Biochemist: Which surface does this 65-residue minibinder cover on PhnG, a protein of the bacterial phosphonate C-P lyase system?

The target is: MNQERQTWLGLLARANRDYLENIWATYNPGVPIQKLAGPETGLVQLNTQACKASVSFQFGEASCTRCVIAIGKIQGYAVHLGSDLRKAELAAYLDAFLQTAPSHQRELVLHPIRQQLELKKAERDQLTAATSVRFYTTQKT

The starting binder is: SLIIEVTIRTPEPEYIDIMALLIGEQMEDVLEENGGTSISIIRAKVYFRGRLVAEADVYKSFANN

Modelled complex:
Amino acid sequence: MNQERQTWLGLLARANRDYLENIWATYNPGVPIQKLAGPETGLVQLNTQACKASVSFQFGEASCTRCVIAIGKIQGYAVHLGSDLRKAELAAYLDAFLQTAPSHQRELVLHPIRQQLELKKAERDQLTAATSVRFYTTQKT
Amino acid sequence: SLIIEVTIRTPEPEYIDIMALLIGEQMEDVLEENGGTSISIIRAKVYFRGRLVAEADVYKSFANN
């Protein structure tokens, strides 16, 4: 898989669902789409292992959702952290579309996603700063 | 420093390498949001029918000092 596709798979996975719905409505060719796998939500297990530790310990679980589709001979793929089945479908549809789109059209689809992620990051950083709790460990003399 | 392992079980083995990478990168986003400064590596492991079939390491850009 080439680097450009790896990059847009990551962008699509992070994109806002409503944006993906709107952009797919614009570019949907109206042809049949084959569902090869999913959309399906599975569990991911979160384990921790300190460096040099010989034992891992599970501390949580999260969801991931994946989808594989085909439009003609082109397969689209999506996976994201979360349980949004429709988001996985839309991201997979757009992955298939982008593989045959010229580079200017790819940018039209992908640039707004980059902008949204920058806005989310800025909003997240502001919220984190406002609600952060710090724990200090001090060594006694 | 800590390694966070993300274990993913898939019923189908398609796209397993990119699945490991994408989930690892997205988990990095989540940990950045929550100030995970003691974590050095996120290791995504994909299992199919109980067997490890893919693995990706994502190194955090804000790893422990």

Structural biologist: It covers an exposed strand and the neighbouring sheet face. The binder's first strand pairs with the target's backbone from Gln45 to Cys51, while its helix lies across target Leu9, Val79 and Leu81. Every structure and outcome here is a computational prediction, with no assay behind it.

Biochemist: The starting binder is our baseline. What does I8N do in the first round?

Structural biologist: Predicted binding is reduced. Binder Ile8, on the first strand, rests against target Val44, whereas asparagine finds no stable partner. The pose shifts and backbone hydrogen bonds to target Asn47 and Gln49 disappear, suggesting that this hydrophobic contact helps seat the strand.

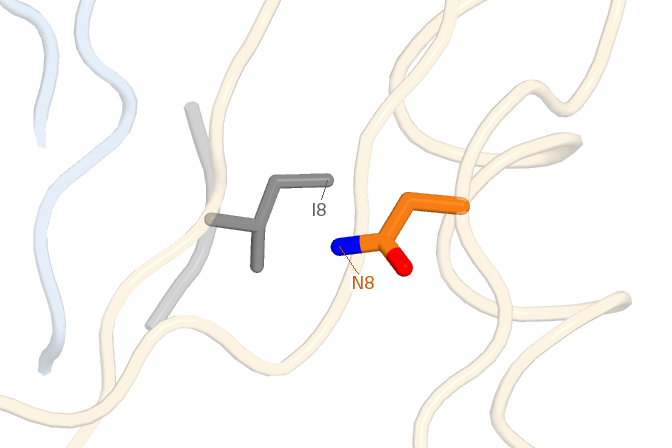
I8N, with the old binder overlaid on the new pose and no target residue close enough to draw; close-ups show old side chains in gray, new ones in orange and target residues in blue. Here and below, any dashes link polar atoms that lie close in one sampled model; the text follows the consensus of the predictions, so the two can differ.

Biochemist: What about I3M with E5M?

Structural biologist: Computed binding goes down sharply. The two positions lose their backbone bonds to target Gln49 and Asn47, and the binder moves, pairing through its own Lys45 and Tyr47 instead. Neither methionine can be blamed individually.

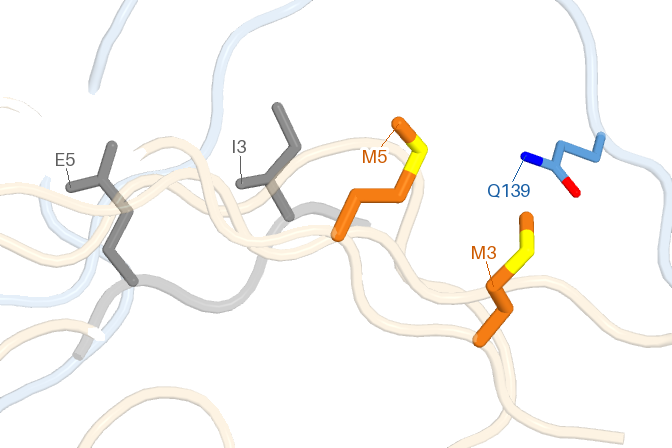
I3M and E5M with target Gln139, the old binder overlaid on the new pose.

Biochemist: And I4L, between those positions?

Structural biologist: The predicted effect is positive, and this becomes the baseline. Binder Ile4 touches target Thr48 and Phe59, while leucine meets Val44 and Leu46. The strand slides by two residues, pairing binder Ile3 with target Asn47 and binder Glu5 with target Gln45. Leucine's shape may suit that hydrophobic patch.

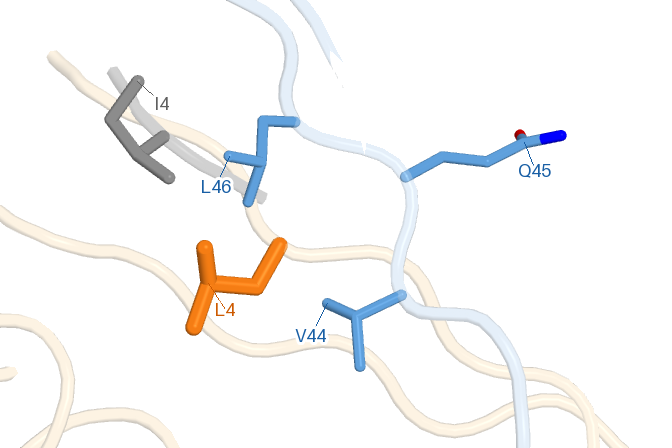
I4L with target Val44, Gln45 and Leu46, the old binder overlaid on the new pose.

Biochemist: How do I18K and E25F fare in the helix?

Structural biologist: The modelled interface deteriorates badly. Binder Lys18 still touches target Met1 and Gln6, hydrogen-bonding to the latter, but loses isoleucine's contact with target Tyr77. Binder Phe25 gives up a salt bridge to target Arg14. A charge in a largely nonpolar site may be costly, though the substitutions are not separated.

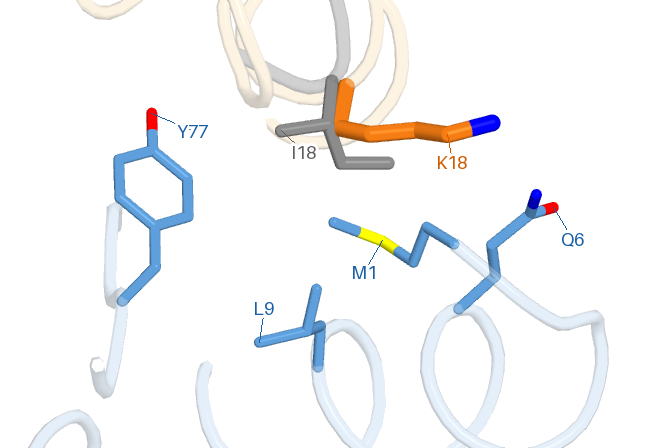
I18K with target Met1, Gln6, Leu9 and Tyr77.

Biochemist: Back on the strand, what follows from I8E?

Structural biologist: Predicted binding is greatly reduced. In this baseline binder Ile8 leans on target Arg66. Glutamate could in principle pair with that arginine, yet it holds no contact, and the pose shifts, pulling binder Leu4 off its patch. Position 8 seems to prefer a hydrophobic side chain.

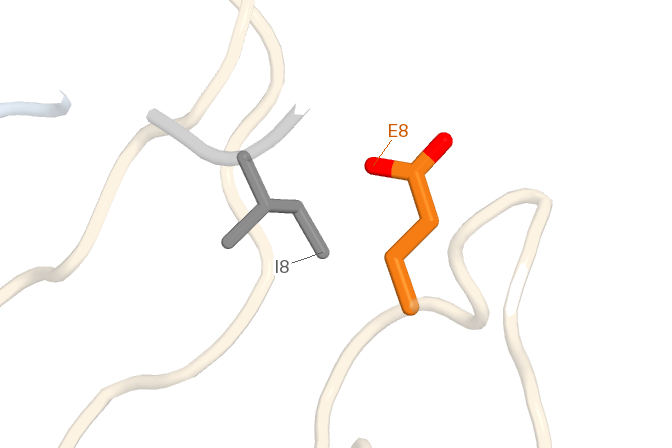
I8E, with the old binder overlaid on the new pose and no target residue near enough to draw.

Biochemist: What does the substitution E25Q do?

Structural biologist: Predicted binding is essentially unchanged, so the baseline stays. The salt bridge to target Arg14 gives way to glancing contact with Gly10 and Arg14, and binder Ile8 leaves target Arg66. That bridge looks dispensable, so its loss probably does not explain the I18K and E25F result.

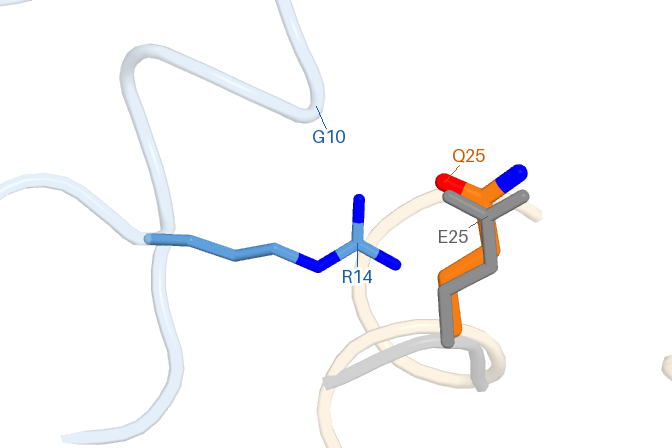
E25Q with target Gly10 and Arg14.

Biochemist: And the round combining E5I and A56E?

Structural biologist: Computed binding goes up, and both join the baseline. Binder Ile5 trades glutamate's side-chain hydrogen bond to target Asn47 for packing against Asn47 and Gln49, and the strand returns to its starting register. Isoleucine's preference for strands may help. Binder position 56, on the third strand, has no lasting target contact either way, but could contribute indirectly.

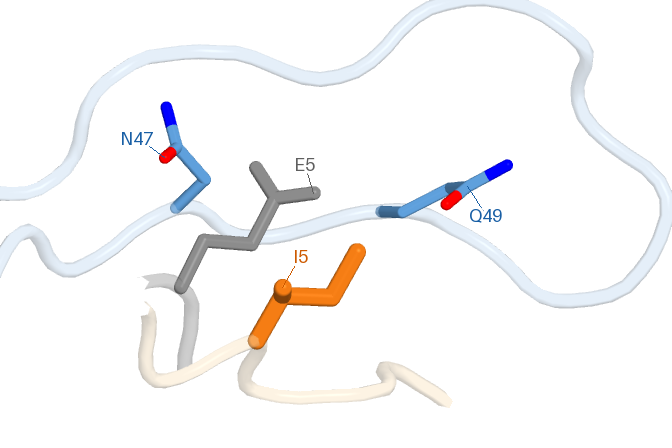
E5I with target Asn47 and Gln49, the old binder overlaid on the new pose.

Biochemist: What happens with two serines, I5S and L22S?

Structural biologist: The predicted effect is strongly negative. Binder Ser5 keeps the backbone bond to target Asn47 but loses the side-chain packing. In the helix, binder Leu22 sits against target Leu9 and Val79, whereas serine only grazes Ala13 and Val79. Both serines are probably too small and polar to cover these surfaces.

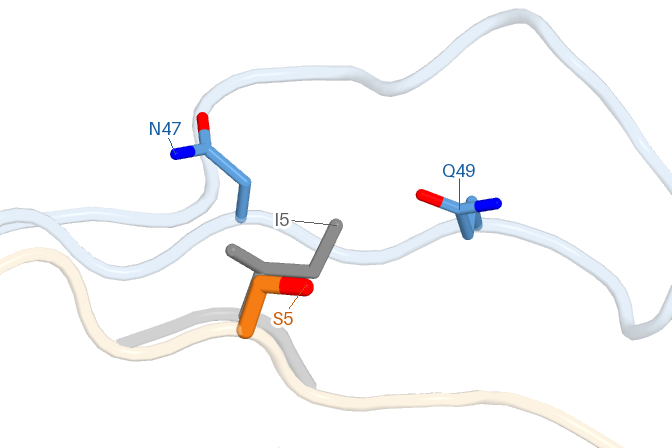
I5S with target Asn47 and Gln49.

Biochemist: How about V6M together with E12P?

Structural biologist: Computed binding falls steeply, and the pose changes. Binder Met6 loses valine's contact with target Leu46. In the following loop, binder Glu12 touches target Ala37 and forms a salt bridge with Arg66, while proline merely brushes target Gln75. Either loss could matter, as could proline's rigid backbone.

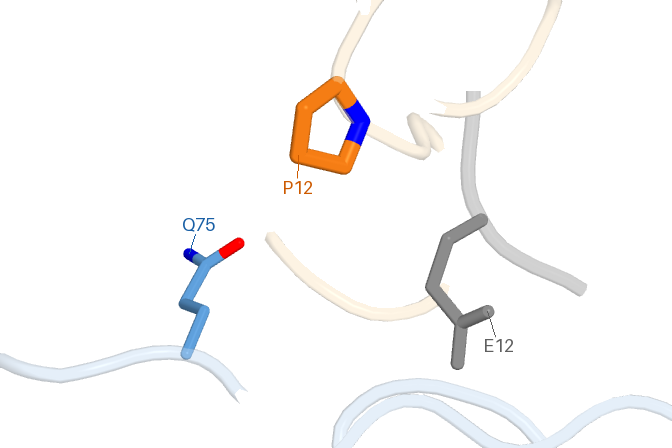
E12P with target Gln75, the old binder overlaid on the new pose.

Biochemist: And I5E with E12D?

Structural biologist: Predicted binding is much reduced. Binder Glu5 replaces isoleucine's packing with a hydrogen bond to target Gln49, and the strand's tip loses hold of target Cys51. Binder Asp12 keeps the bridge to target Arg66, exchanging Ala37 for Val68 and Tyr77. This fits a preference for isoleucine at position 5, although the shorter acid may share the blame.

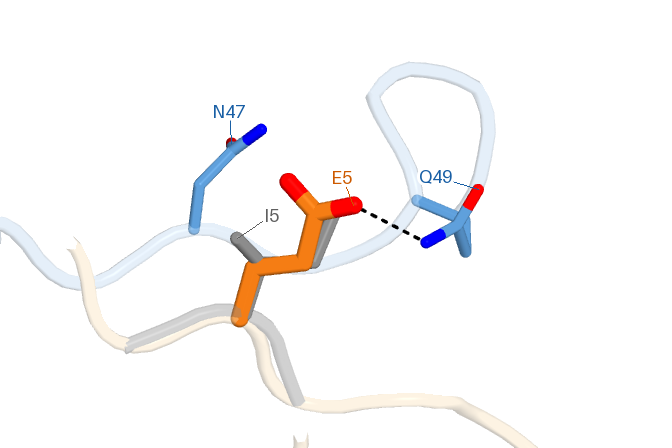
I5E with target Asn47 and Gln49.

Biochemist: What comes of pairing L4K with I8N?

Structural biologist: The modelled interface deteriorates markedly. Binder Leu4 only skims the target in this baseline, and Lys4 gains a backbone bond to target Asn47. Binder Asn8 abandons target Val44 to hydrogen-bond with the backbone of Leu43. The strand slips and loses its bond to target Cys51, so the new bonds apparently cannot replace the old arrangement.

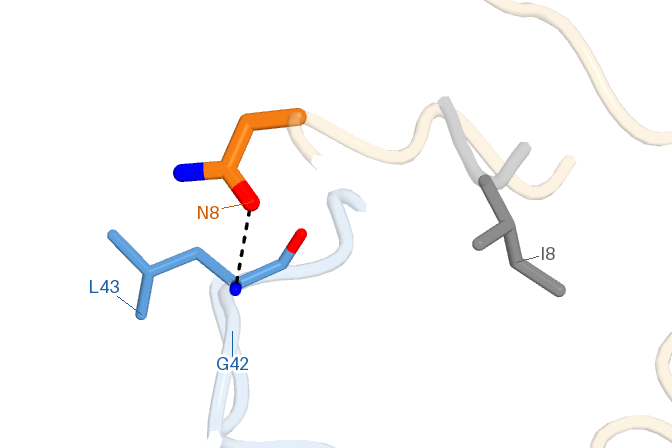
I8N with target Gly42 and Leu43, the old binder overlaid on the new pose.

Biochemist: Near the binder's two ends, what do S1G and S61K do?

Structural biologist: Their predicted effect is negative. Binder Gly1 retains the backbone bond to target Cys51, and position 61 has no regular partner before or after. Binder Ile23 loses target His80 while binder Val6 gains target Val44, so the contacts offer no clear explanation.

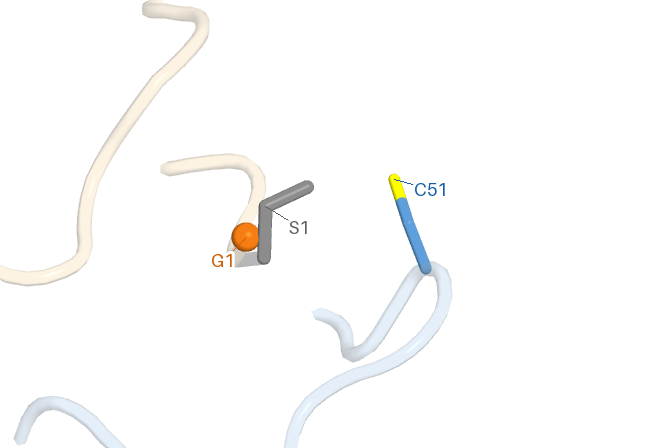
S1G with target Cys51.

Biochemist: What about E33D, in the helix?

Structural biologist: Computed binding holds about level, and the baseline keeps Glu33. Either acid forms salt bridges with target Lys120 and Arg124, so charge seems to matter more than reach beside these flexible partners.

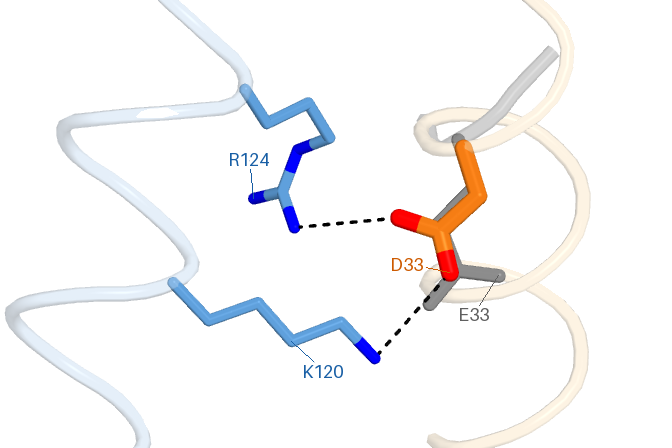
E33D with target Lys120 and Arg124.

Biochemist: And the substitution L2Q?

Structural biologist: The predicted effect is roughly neutral, and it is not carried forward. Binder Leu2, at the start of the strand, touches target Ala50, while glutamine lies against target Gln49. One contact may simply offset the other.

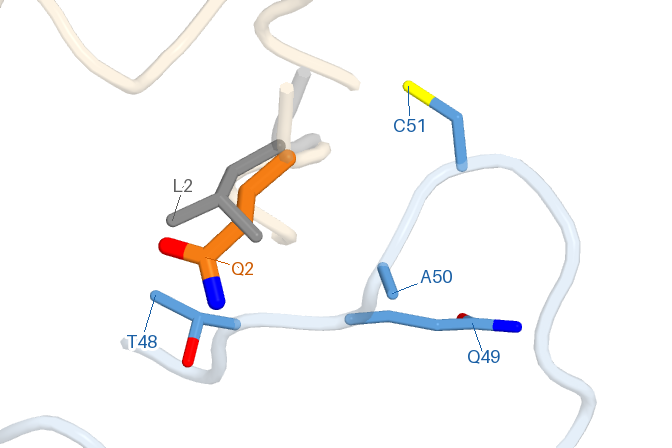
L2Q with target Thr48, Gln49, Ala50 and Cys51.

Biochemist: How does I23L fare?

Structural biologist: Computed binding goes down a long way. Both side chains reach from the binder's helix to target Val79 and Leu81, but leucine exchanges His80 for Cys64. That hardly explains so large a drop, though the site may be sensitive to where the side chain branches.

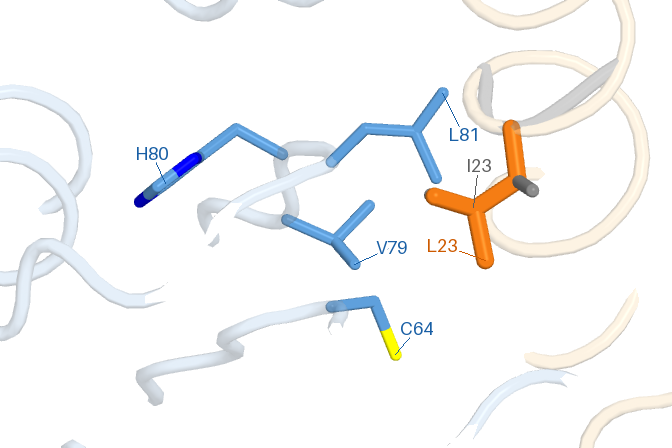
I23L with target Cys64, Val79, His80 and Leu81.

Biochemist: What do G36I and K60P do in the loops?

Structural biologist: Predicted binding is improved, and both enter the baseline. Binder Ile36 lightly touches target Phe59, where glycine has no stable contact, and position 60 remains without a partner. Binder Glu32 also gains a salt bridge to target Lys121. Stiffer loops might help, but neither substitution can claim the credit alone.

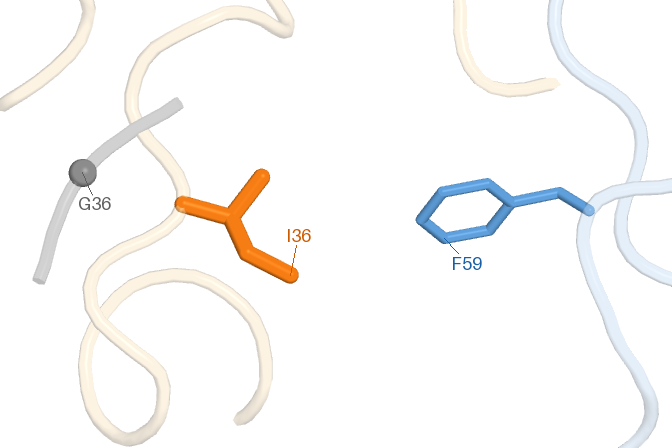
G36I with target Phe59.

Biochemist: Which design is best overall?

Structural biologist: The one carrying I4L, E5I, G36I, A56E and K60P. Its predicted binding is greatly improved over the start, and its interface is modelled with confidence.

Its sequence is: SLILIVTIRTPEPEYIDIMALLIGEQMEDVLEENGITSISIIRAKVYFRGRLVAEEDVYPSFANN

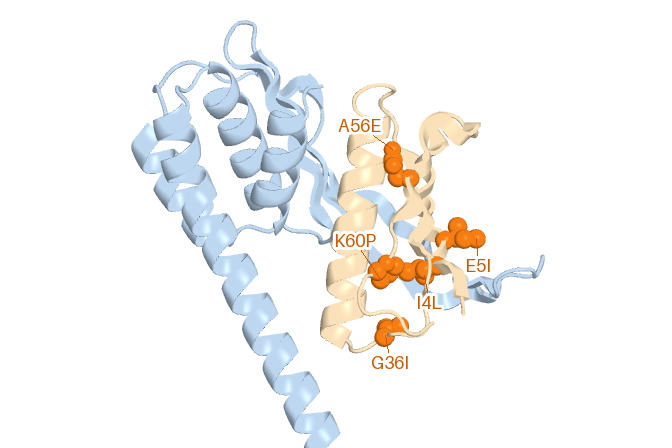
The whole final complex, with the target pale blue, the binder pale orange and side chains that differ from the start as orange spheres.

Biochemist: So what does this target want from a binder?

Structural biologist: The predictions favor a strand whose positions 1, 3, 5 and 7 pair with the backbone of target Cys51, Gln49, Asn47 and Gln45. Hydrophobic side chains accompany that pairing: binder Leu4 against target Phe59, Ile5 against Gln49, Val6 against Leu46 and Ile8 against Val44.

On the helix they favor nonpolar Ile18, Leu22 and Ile23 over the target patch formed by Leu9, Tyr77, Val79 and Leu81. Binder Tyr15 and Gln26 add packing and hydrogen bonds, though no round varies them. Acids complement the target's basic residues, with binder Glu12 meeting target Arg66, Asp29 meeting Arg14, and Glu32 and Glu33 facing Lys120, Lys121 and Arg124.

The binder appears to tolerate glutamine at 2 or 25 and aspartate at 33. The predictions argue most directly against asparagine or glutamate at 8 and leucine at 23. With less certainty, because the substitutions come in pairs, they also disfavor polar or charged side chains at 4, 5, 18 and 22, methionines along the pairing strand, and proline at 12.